# Tuning a nanobody against a bacterial peptidase A2 domain protein

A tryptophan on one of the target's strands offers a binder a broad, flat ring to lean on. The target is a bacterial peptidase A2 domain-containing protein, and the binder is a 126-residue nanobody.

Target sequence: MITKVKIKFISPIDGSVSDTPTEHAIPVVPLTVWPSSSKDINVYKPNGLKAGAYALIDTGADLCYVDSDFADDLKLPIAEKTTVSGATSTIETTVRHAVISFTEDERVFSTELTSVPLVSNGRKFQVVFGMQLIKMGALTMDFSNQVFELTFFN

Starting nanobody: QVQLVESGGGLVQAGGSLRLSCAASGRTDILDMVGWFRQAQGKEREFVATILLMPGKTYYTNSVKGRFTISRDDATNTVYLQMNSLKPEDTAIYYCAAGRIGENTLVRDPRSYDYWGQGTQVTVSS

Predicted structure:
């Protein structure tokens, strides 16, 4: 089973999204995020919590990140406490368990996302996909042939 | 450990309906998805339907779309498969299965499911 996810381009200024690269636009993928199962008493009553998001494709990041307010609104379970170093300060935060899906097909991923401020800092995306997730598949950014996709294999 | 118990199978005329139940017990806190697979005599086990427990998202094999509905009972830790407009080709042993979502999970693949019920026979007469 092969899953191909089309990469889109989002303006950092106004958040507009295009299928082709525009000046200053950055590569994102649309996805759905929801909390993993966390309760022990049954097939737990679904709360229906899920949300659509854009994830930045960032080959310069090792880890994956999630916007703090987005993670709190979804009630993503906390895996552990951690710190994240910024340019001028260190932030105490949490690692969250999440499940993500890029398409309506059968492929879903359990992953850990480190909570950081993104949207409150003006970002137009809620998730950052670092190399930890990117390396699970193949990234194609072919500007000559206009092919921009993330591919997952079995 | 997790135990899954199916019920609701039986003999039904073509065009009829049945509702299968899958009751889960034990360490059900570790489950992310519950689904149904079926195996007709002389054939391989095939995917029928699955529900992802947290978001409530459902998946169906094409031959049952519009006829079968998978659902869960908020109160009783039970997953149902409502089978309407049954056809002789739906005749099979139906298995409940449950599993976790890993780093890269195919929801329709039986290898994604760690726990299996004993199966319940569904026979659709013409």
């Amino acid at each position: 089973m092969i899953t191909k996810v089309k990469i889109k381009f989002i303006s950092p200024i106004d958040g507009s999204v295009s299928d082709t690269p525009t000046e200053h636009a950055i590569p994102v993928v649309p996805l759905t995020v929801w909390p993993s199962s966390s309760k022990d008493i049954n097939v737990y009553k679904p709360n229906g919590l899920k949300a659509g998001a854009y994830a930045l494709i960032d080959t310069g990041a090792d880890l994956c990140y999630v916007d703090s307010d987005f993670a709190d609104d979804l009630k993503l379970p906390i895996a552990e406490k951690t710190t994240v170093s910024g340019a001028t300060s260190t932030i105490e935060t949490t690692v969250r368990h999440a499940v993500i899906s890029f398409t309506e097909d059968e492929r879903v991923f359990s992953t850990e996302l480190t909570s950081v401020p993104l949207v409150s800092n003006g970002r137009k995306f809620q998730v950052v996909f670092g190399m930890q997730l990117i390396k699970m598949g193949a990234l194609t950014m072919d500007f000559s042939n206009q092919v921009f996709e993330l591919t997952f294999f079995n | 450990q997790v135990q899954l118990v199916e019920s609701g199978g039986g003999l039904v005329q073509a065009g009829g309906s049945l509702r299968l139940s899958c009751a889960a017990s034990g360490r059900t806190d570790i489950l992310d998805m519950v689904g149904w697979f079926r195996q007709a005599q002389g054939k391989e086990r095939e995917f029928v339907a699955t529900i992802l427990l947290m978001p409530g998202k459902t998946y169906y094999t094409n031959s049952v779309k519009g006829r079968f509905t998978i659902s869960r009972d908020d109160a009783t830790n039970t997953v149902y498969l409502q089978m309407n407009s049954l056809k002789p080709e739906d005749t099979a042993i139906y298995y409940c299965a449950a599993g976790r979502i890993g780093e890269n999970t195919l929801v329709r693949d039986p290898r994604s499911y760690d726990y299996w019920g004993q199966g319940t026979q569904v026979t659709v007469s013409s």

Numbering runs sequentially along each chain, without an antibody scheme. Structures and outcomes alike come from computer prediction, with nothing measured at the bench.

At the start, the nanobody's CDR2 loop rests on that tryptophan, target Trp34, while CDR3 pairs backbone to backbone with target residues Glu106, Val108 and Ser110. Every change below is to the nanobody, and each mutant is built on and compared with the baseline, the best design so far.

## Threonine 28 to glycine, aspartate 29 to phenylalanine, leucine 106 to aspartate

Computed binding drops sharply, and no reliable pose emerges. In CDR1, Thr28 had grazed target Val43 and Asp29 had rested on target Lys39. In CDR3, Leu106 had packed against target Met1, Glu106 and Arg107. An aspartate beside that glutamate could be repelled, but the blame cannot be assigned.

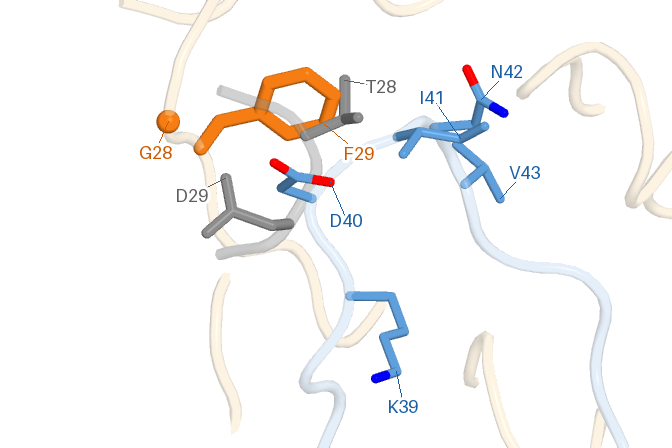
Phe29 and Gly28 laid onto the earlier pose near target Lys39 and Val43, with old side chains gray, new ones orange and target residues blue. These views use one predicted model apiece and draw its polar contacts as dashes; the text counts only contacts that most of the models share.

## Leucine 106 to alanine

Computed binding goes down. Alanine still touches target Arg107 but loses Met1 and Glu106, so the leucine's reach probably matters.

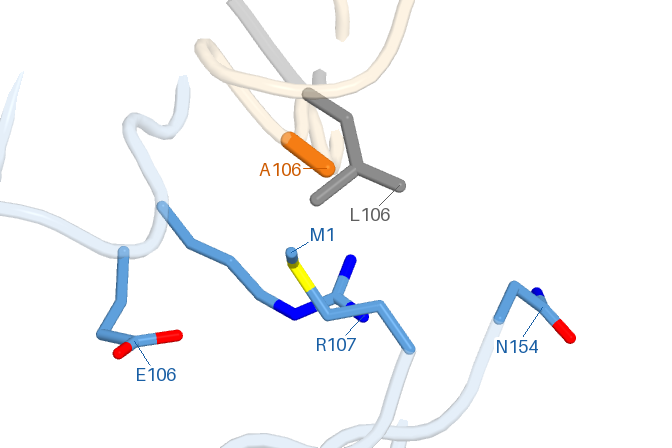
Leucine 106 to alanine, beside target Met1, Glu106 and Arg107.

## Threonine 28 to glutamine, methionine 54 to tryptophan

This pair lowers computed binding. Gln28 finds no lasting partner. In CDR2, Trp54 keeps methionine's contacts with target Trp34 and Pro35, adds hydrogen bonds and spreads across target Tyr44 to Asn47. The wider footprint does not explain the decline.

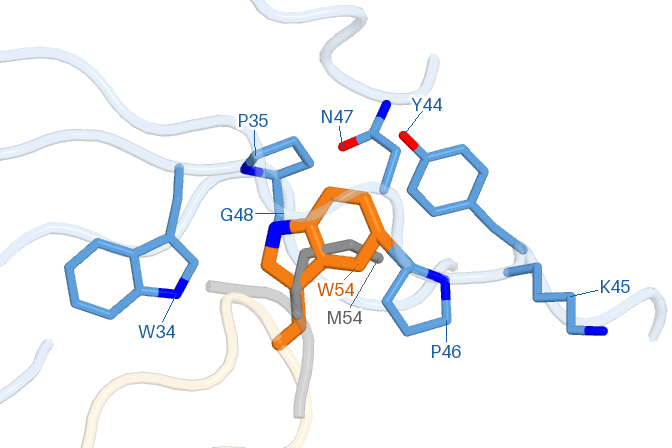
Methionine 54 to tryptophan, among target Trp34, Pro35 and Tyr44 to Gly48.

## Proline 55 to phenylalanine

Computed binding falls steeply. Like proline, this CDR2 phenylalanine lies on target Trp34, and it also reaches target Pro35 and Val99. But the pose shifts, pulling nanobody Leu52 off Trp34 and Ile101 off Val99. Proline's compact, rigid ring may keep the loop seated.

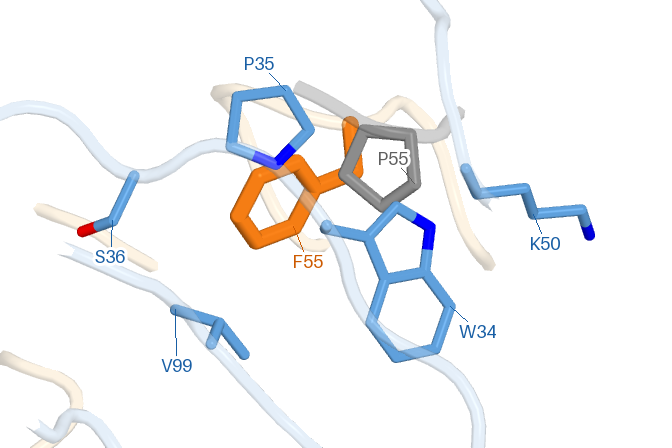
Proline 55 to phenylalanine, near target Trp34, Pro35 and Val99.

## Aspartate 29 to histidine, leucine 53 to phenylalanine

Computed binding holds about level, and the baseline stays. Position 29 trades target Lys39 for Asn42, while position 53 in CDR2 trades target Val43 for Tyr44.

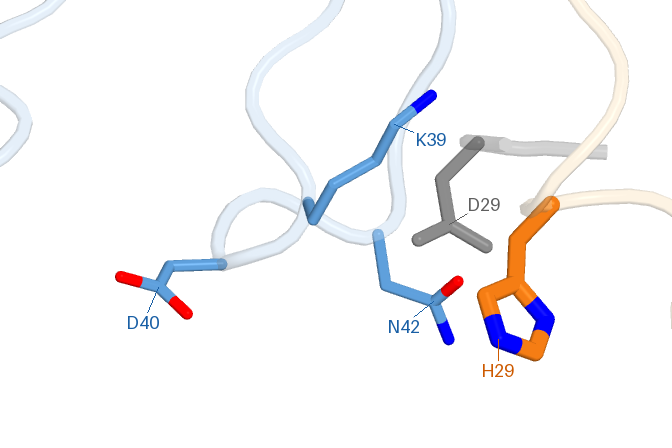
Aspartate 29 to histidine, near target Lys39 and Asn42.

## Methionine 54 to glutamate, lysine 57 to histidine, serine 112 to proline

Computed binding goes up, and all three changes enter the baseline. Glu54 gives up methionine's packing but hydrogen bonds to target Trp34 and the backbone of Gly48. Lys57 had only brushed target Glu104, whereas His57 packs on target Trp34 and hydrogen bonds to Lys50, plausibly a better neighbor for a mostly neutral ring than for another lysine. Position 112 in CDR3 has no steady contact either way. No single change can claim the gain.

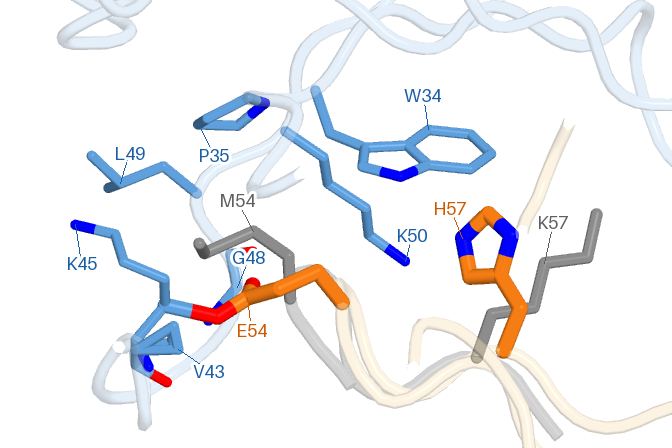
Methionine 54 to glutamate and lysine 57 to histidine, around target Trp34, Gly48 and Lys50.

## Asparagine 104 to leucine

Computed binding plunges, leaving no dependable pose. Asn104 in CDR3 had packed on target Phe109 and hydrogen bonded to target Arg107 and the backbone of Phe153. Leucine is similar in size but lacks the amide, which suggests those bonds anchor the loop.

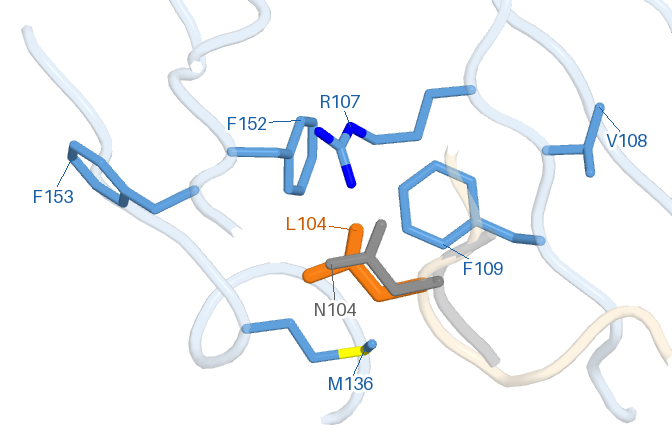
Asparagine 104 to leucine, near target Arg107, Phe109 and Phe153.

## Glutamate 54 to threonine, proline 55 to alanine, arginine 108 to tyrosine

Together these bring computed binding down. Thr54 swaps glutamate's hydrogen bonds for one to the target's Ser37 backbone and packs on Trp34 and Pro35. Ala55 keeps target Trp34 but loses Gly48 and Lys50. Tyr108 in CDR3 packs on target Met1 and Glu106, yet cannot replace arginine's salt bridge to that glutamate. Any of these losses could contribute.

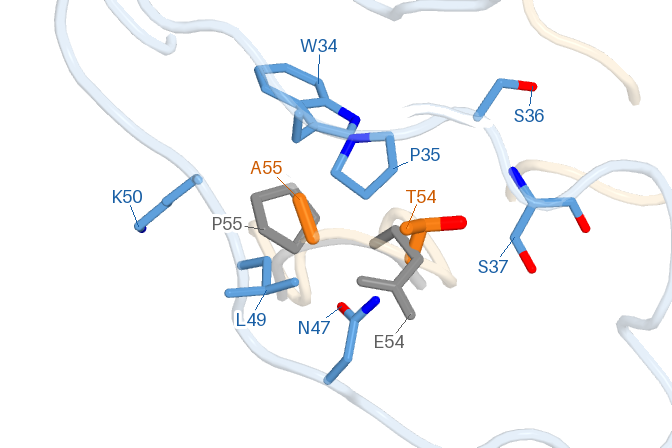
Glutamate 54 to threonine and proline 55 to alanine, near target Trp34, Pro35 and Lys50.

## Tyrosine 59 to aspartate

The mutant's computed binding goes down. Tyr59 in CDR2 had packed on target Glu106, while the shorter aspartate only skims target Asp105 and Glu106. Like charges probably repel here, and nanobody Glu54 and His57 each lose a hydrogen bond too.

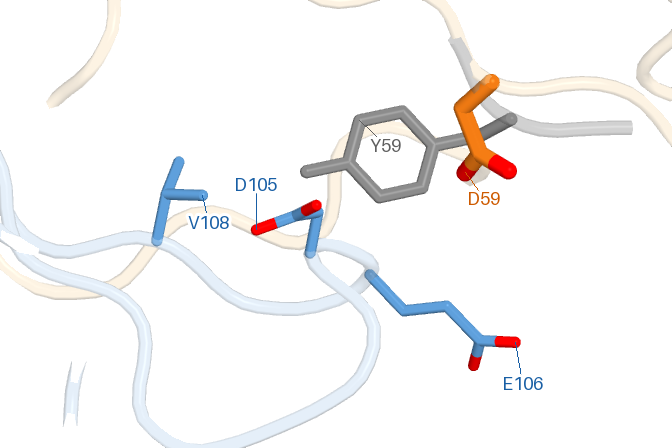
Tyrosine 59 to aspartate, facing target Asp105 and Glu106.

## Glutamate 54 to isoleucine

Computed binding rises, making this the new baseline. Where glutamate offered hydrogen bonds, isoleucine packs against target Trp34, Pro35 and Leu49 and still bonds to Gly48, now backbone to backbone. A compact hydrophobic group likely suits these greasy neighbors better than a charge does.

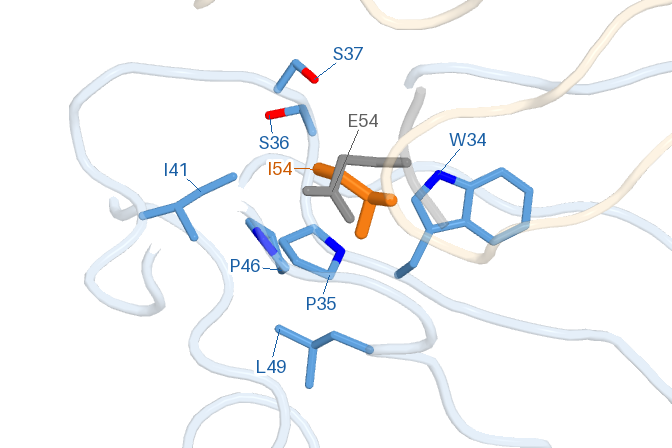
Glutamate 54 to isoleucine, among target Trp34, Pro35 and Leu49.

## Leucine 53 to phenylalanine, asparagine 104 to tyrosine

Computed binding goes far down, and the pose becomes uncertain. Leu53 had only grazed target Asn47, while Asn104 had bonded to target Arg107 and Phe153. Phe53 was tolerated in an earlier mutant, so suspicion falls on losing the asparagine.

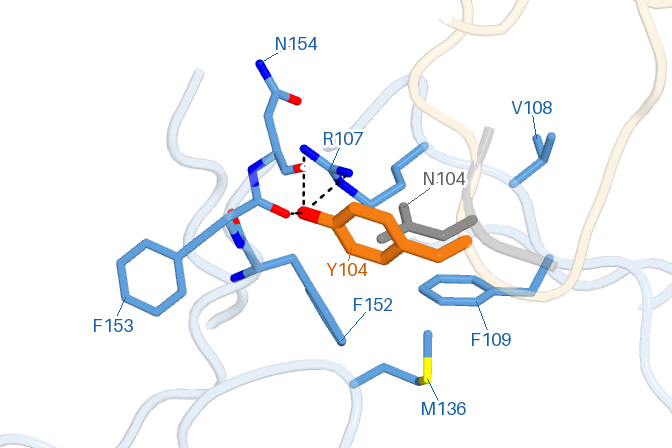
Asparagine 104 to tyrosine, near target Arg107, Met136 and Phe153.

## Proline 112 to aspartate

Computed binding declines. Neither residue touches the target steadily, so contacts offer no explanation. An effect on CDR3's shape is possible.

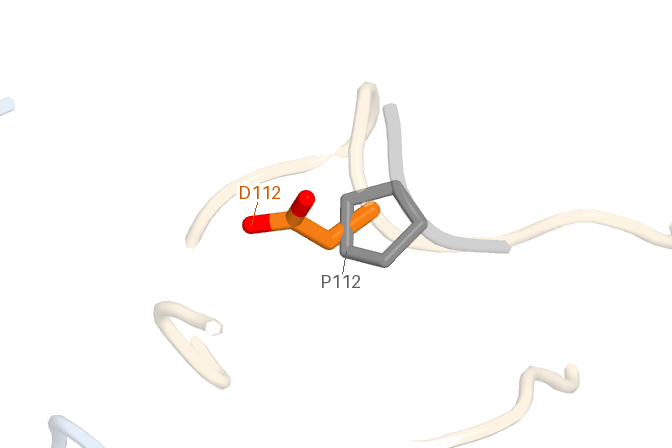
Proline 112 to aspartate, with no target residue close enough to draw.

## Tyrosine 59 to arginine, glycine 99 to alanine

Up goes computed binding, and both changes carry forward. Tyr59 had touched target Glu106 and the backbone of Asp105. Arg59 forms a salt bridge with Asp105 and hydrogen bonds to the target's Glu104 backbone, a natural match for this acidic loop. CDR1 also gains contacts with target Ser37, Lys39 and Tyr44. Position 99 in CDR3 has no steady contact before or after, though alanine may help indirectly.

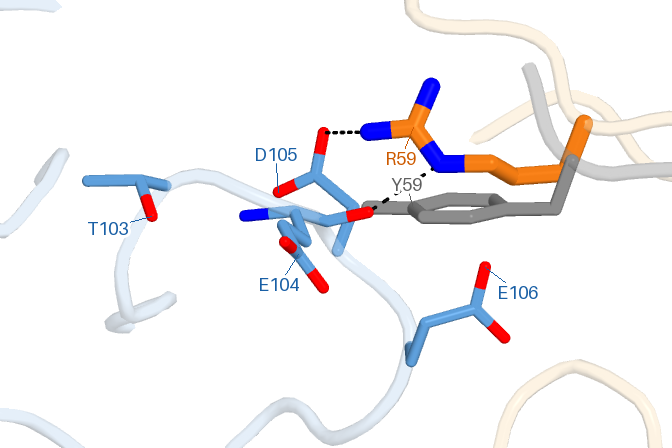
Tyrosine 59 to arginine, beside target Glu104, Asp105 and Glu106.

## Leucine 31 to arginine, arginine 59 to tryptophan, leucine 106 to asparagine

This mutant suffers a large fall in computed binding. In CDR1, Arg31 loses the backbone hydrogen bond that leucine made to target Ser37. Trp59 reaches target Val108 but forfeits the Asp105 salt bridge, while Asn106 keeps leucine's partners. The first two changes look the likelier culprits.

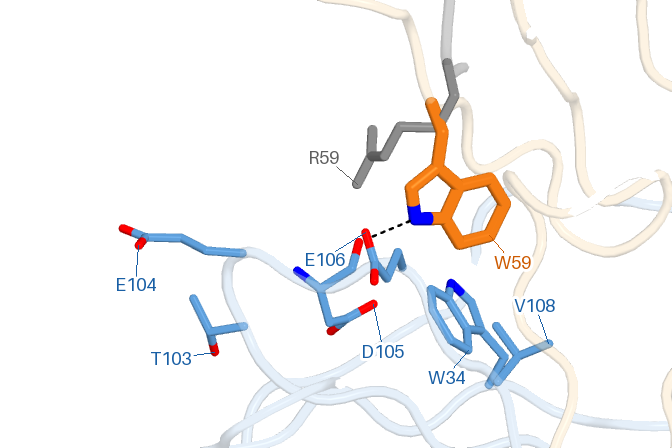
Arginine 59 to tryptophan, near target Asp105 and Val108.

## Threonine 105 to tyrosine

Computed binding slips below the baseline. The CDR3 backbone still hydrogen bonds to target Val108, but threonine's packing against that valine is gone. The long aromatic side chain may fit the strand pairing less well.

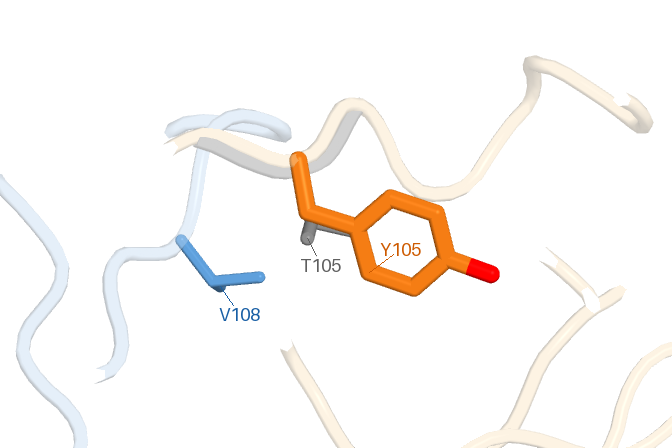
Threonine 105 to tyrosine, next to target Val108.

## Leucine 52 to isoleucine, glutamate 103 to arginine, arginine 108 to asparagine

Computed binding goes down a long way. Ile52 leaves target Trp34 and Asp105 and merely brushes Val108. Position 103 in CDR3 stays at the fringe, near target Met136, and Asn108 loses the salt bridge to target Glu106. The lost packing and lost charge pair are both plausible causes.

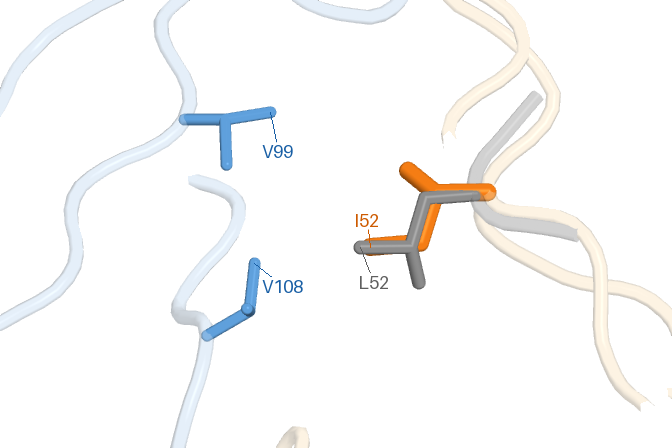
Leucine 52 to isoleucine near target Val99 and Val108, with the old binder laid onto the new pose.

## Proline 55 to isoleucine

Here computed binding weakens. Both residues pack on target Trp34 and Lys50, but nanobody Thr28 and Leu31 lose their contacts with target Tyr44 and Ser37. As with phenylalanine, this hints that proline matters for loop geometry.

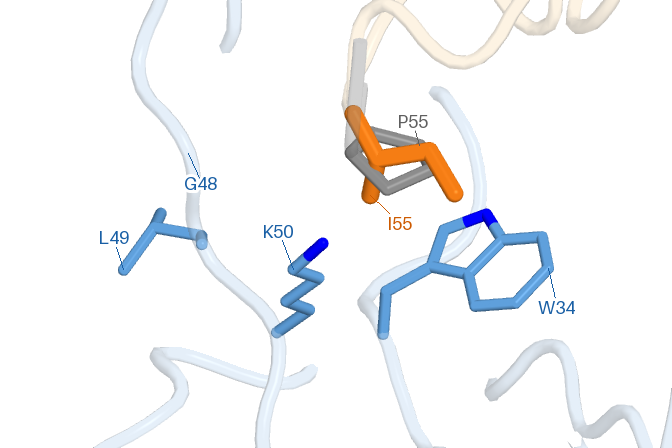
Proline 55 to isoleucine, near target Trp34 and Lys50.

## Aspartate 29 to threonine, glycine 102 to lysine, threonine 105 to leucine

The result is a steep drop in computed binding. Position 29 moves from target Ser37, Ser38 and Lys39 to Asn42 and Lys45. Lys102 loses glycine's backbone hydrogen bond with target Ser110, perhaps because a side chain crowds the pairing. Leu105 keeps threonine's contacts with target Val108. The individual effects cannot be separated.

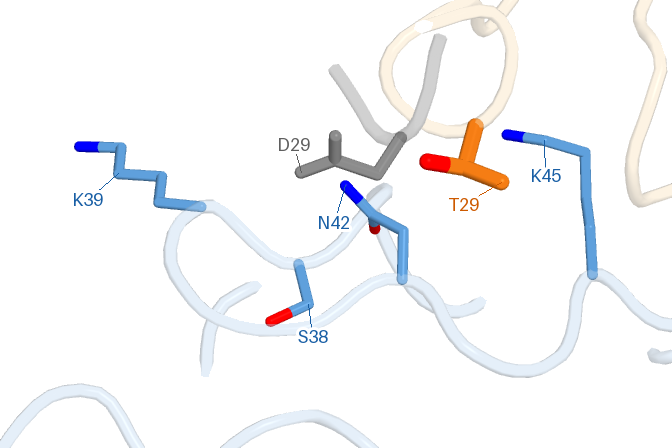
Aspartate 29 to threonine, near target Lys39, Asn42 and Lys45.

## The best design

The best design carries Ile54, His57, Arg59, Ala99 and Pro112. Its predicted interface is confident, and its computed binding is far above the start's.

Final nanobody: QVQLVESGGGLVQAGGSLRLSCAASGRTDILDMVGWFRQAQGKEREFVATILLIPGHTRYTNSVKGRFTISRDDATNTVYLQMNSLKPEDTAIYYCAAARIGENTLVRDPRPYDYWGQGTQVTVSS

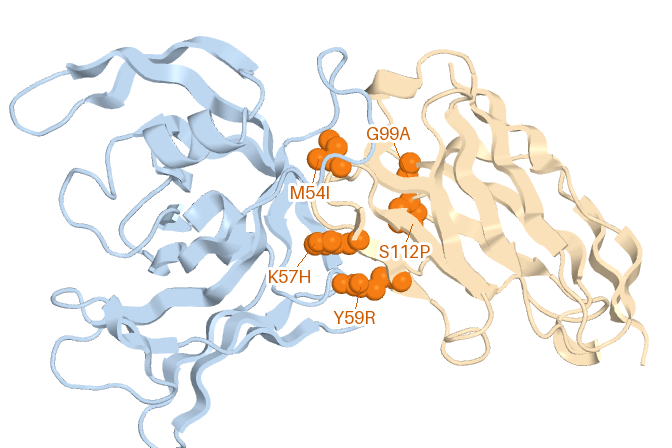
The final complex, with the target pale blue, the nanobody pale orange and side chains that differ from the start as orange spheres.

## What this target wants

The predictions favor a CDR3 paired with the target backbone from Glu106 to Ser110. Keep the amide of nanobody Asn104, the reach of Leu106 and the compact Thr105. Gly102 and the hydrophobic Ile101 also look worth keeping, though neither was changed alone.

Around target Trp34, they favor modest hydrophobic side chains, with isoleucine at nanobody position 54 and proline at 55. Leu52 and His57 complete that patch, on less direct evidence.

Facing the target's acidic Asp105 and Glu106, they favor positive charge, supplied by nanobody Arg59 and Arg108, although both were tested only alongside other changes. CDR1 adds hydrogen bonds to target Ser37, and the framework rests on target Tyr44.

The things to avoid are an acid at nanobody position 59, larger residues at 55, and replacing Asn104 or the noncontacting Pro112. Extra contacts alone do not ensure better predicted binding.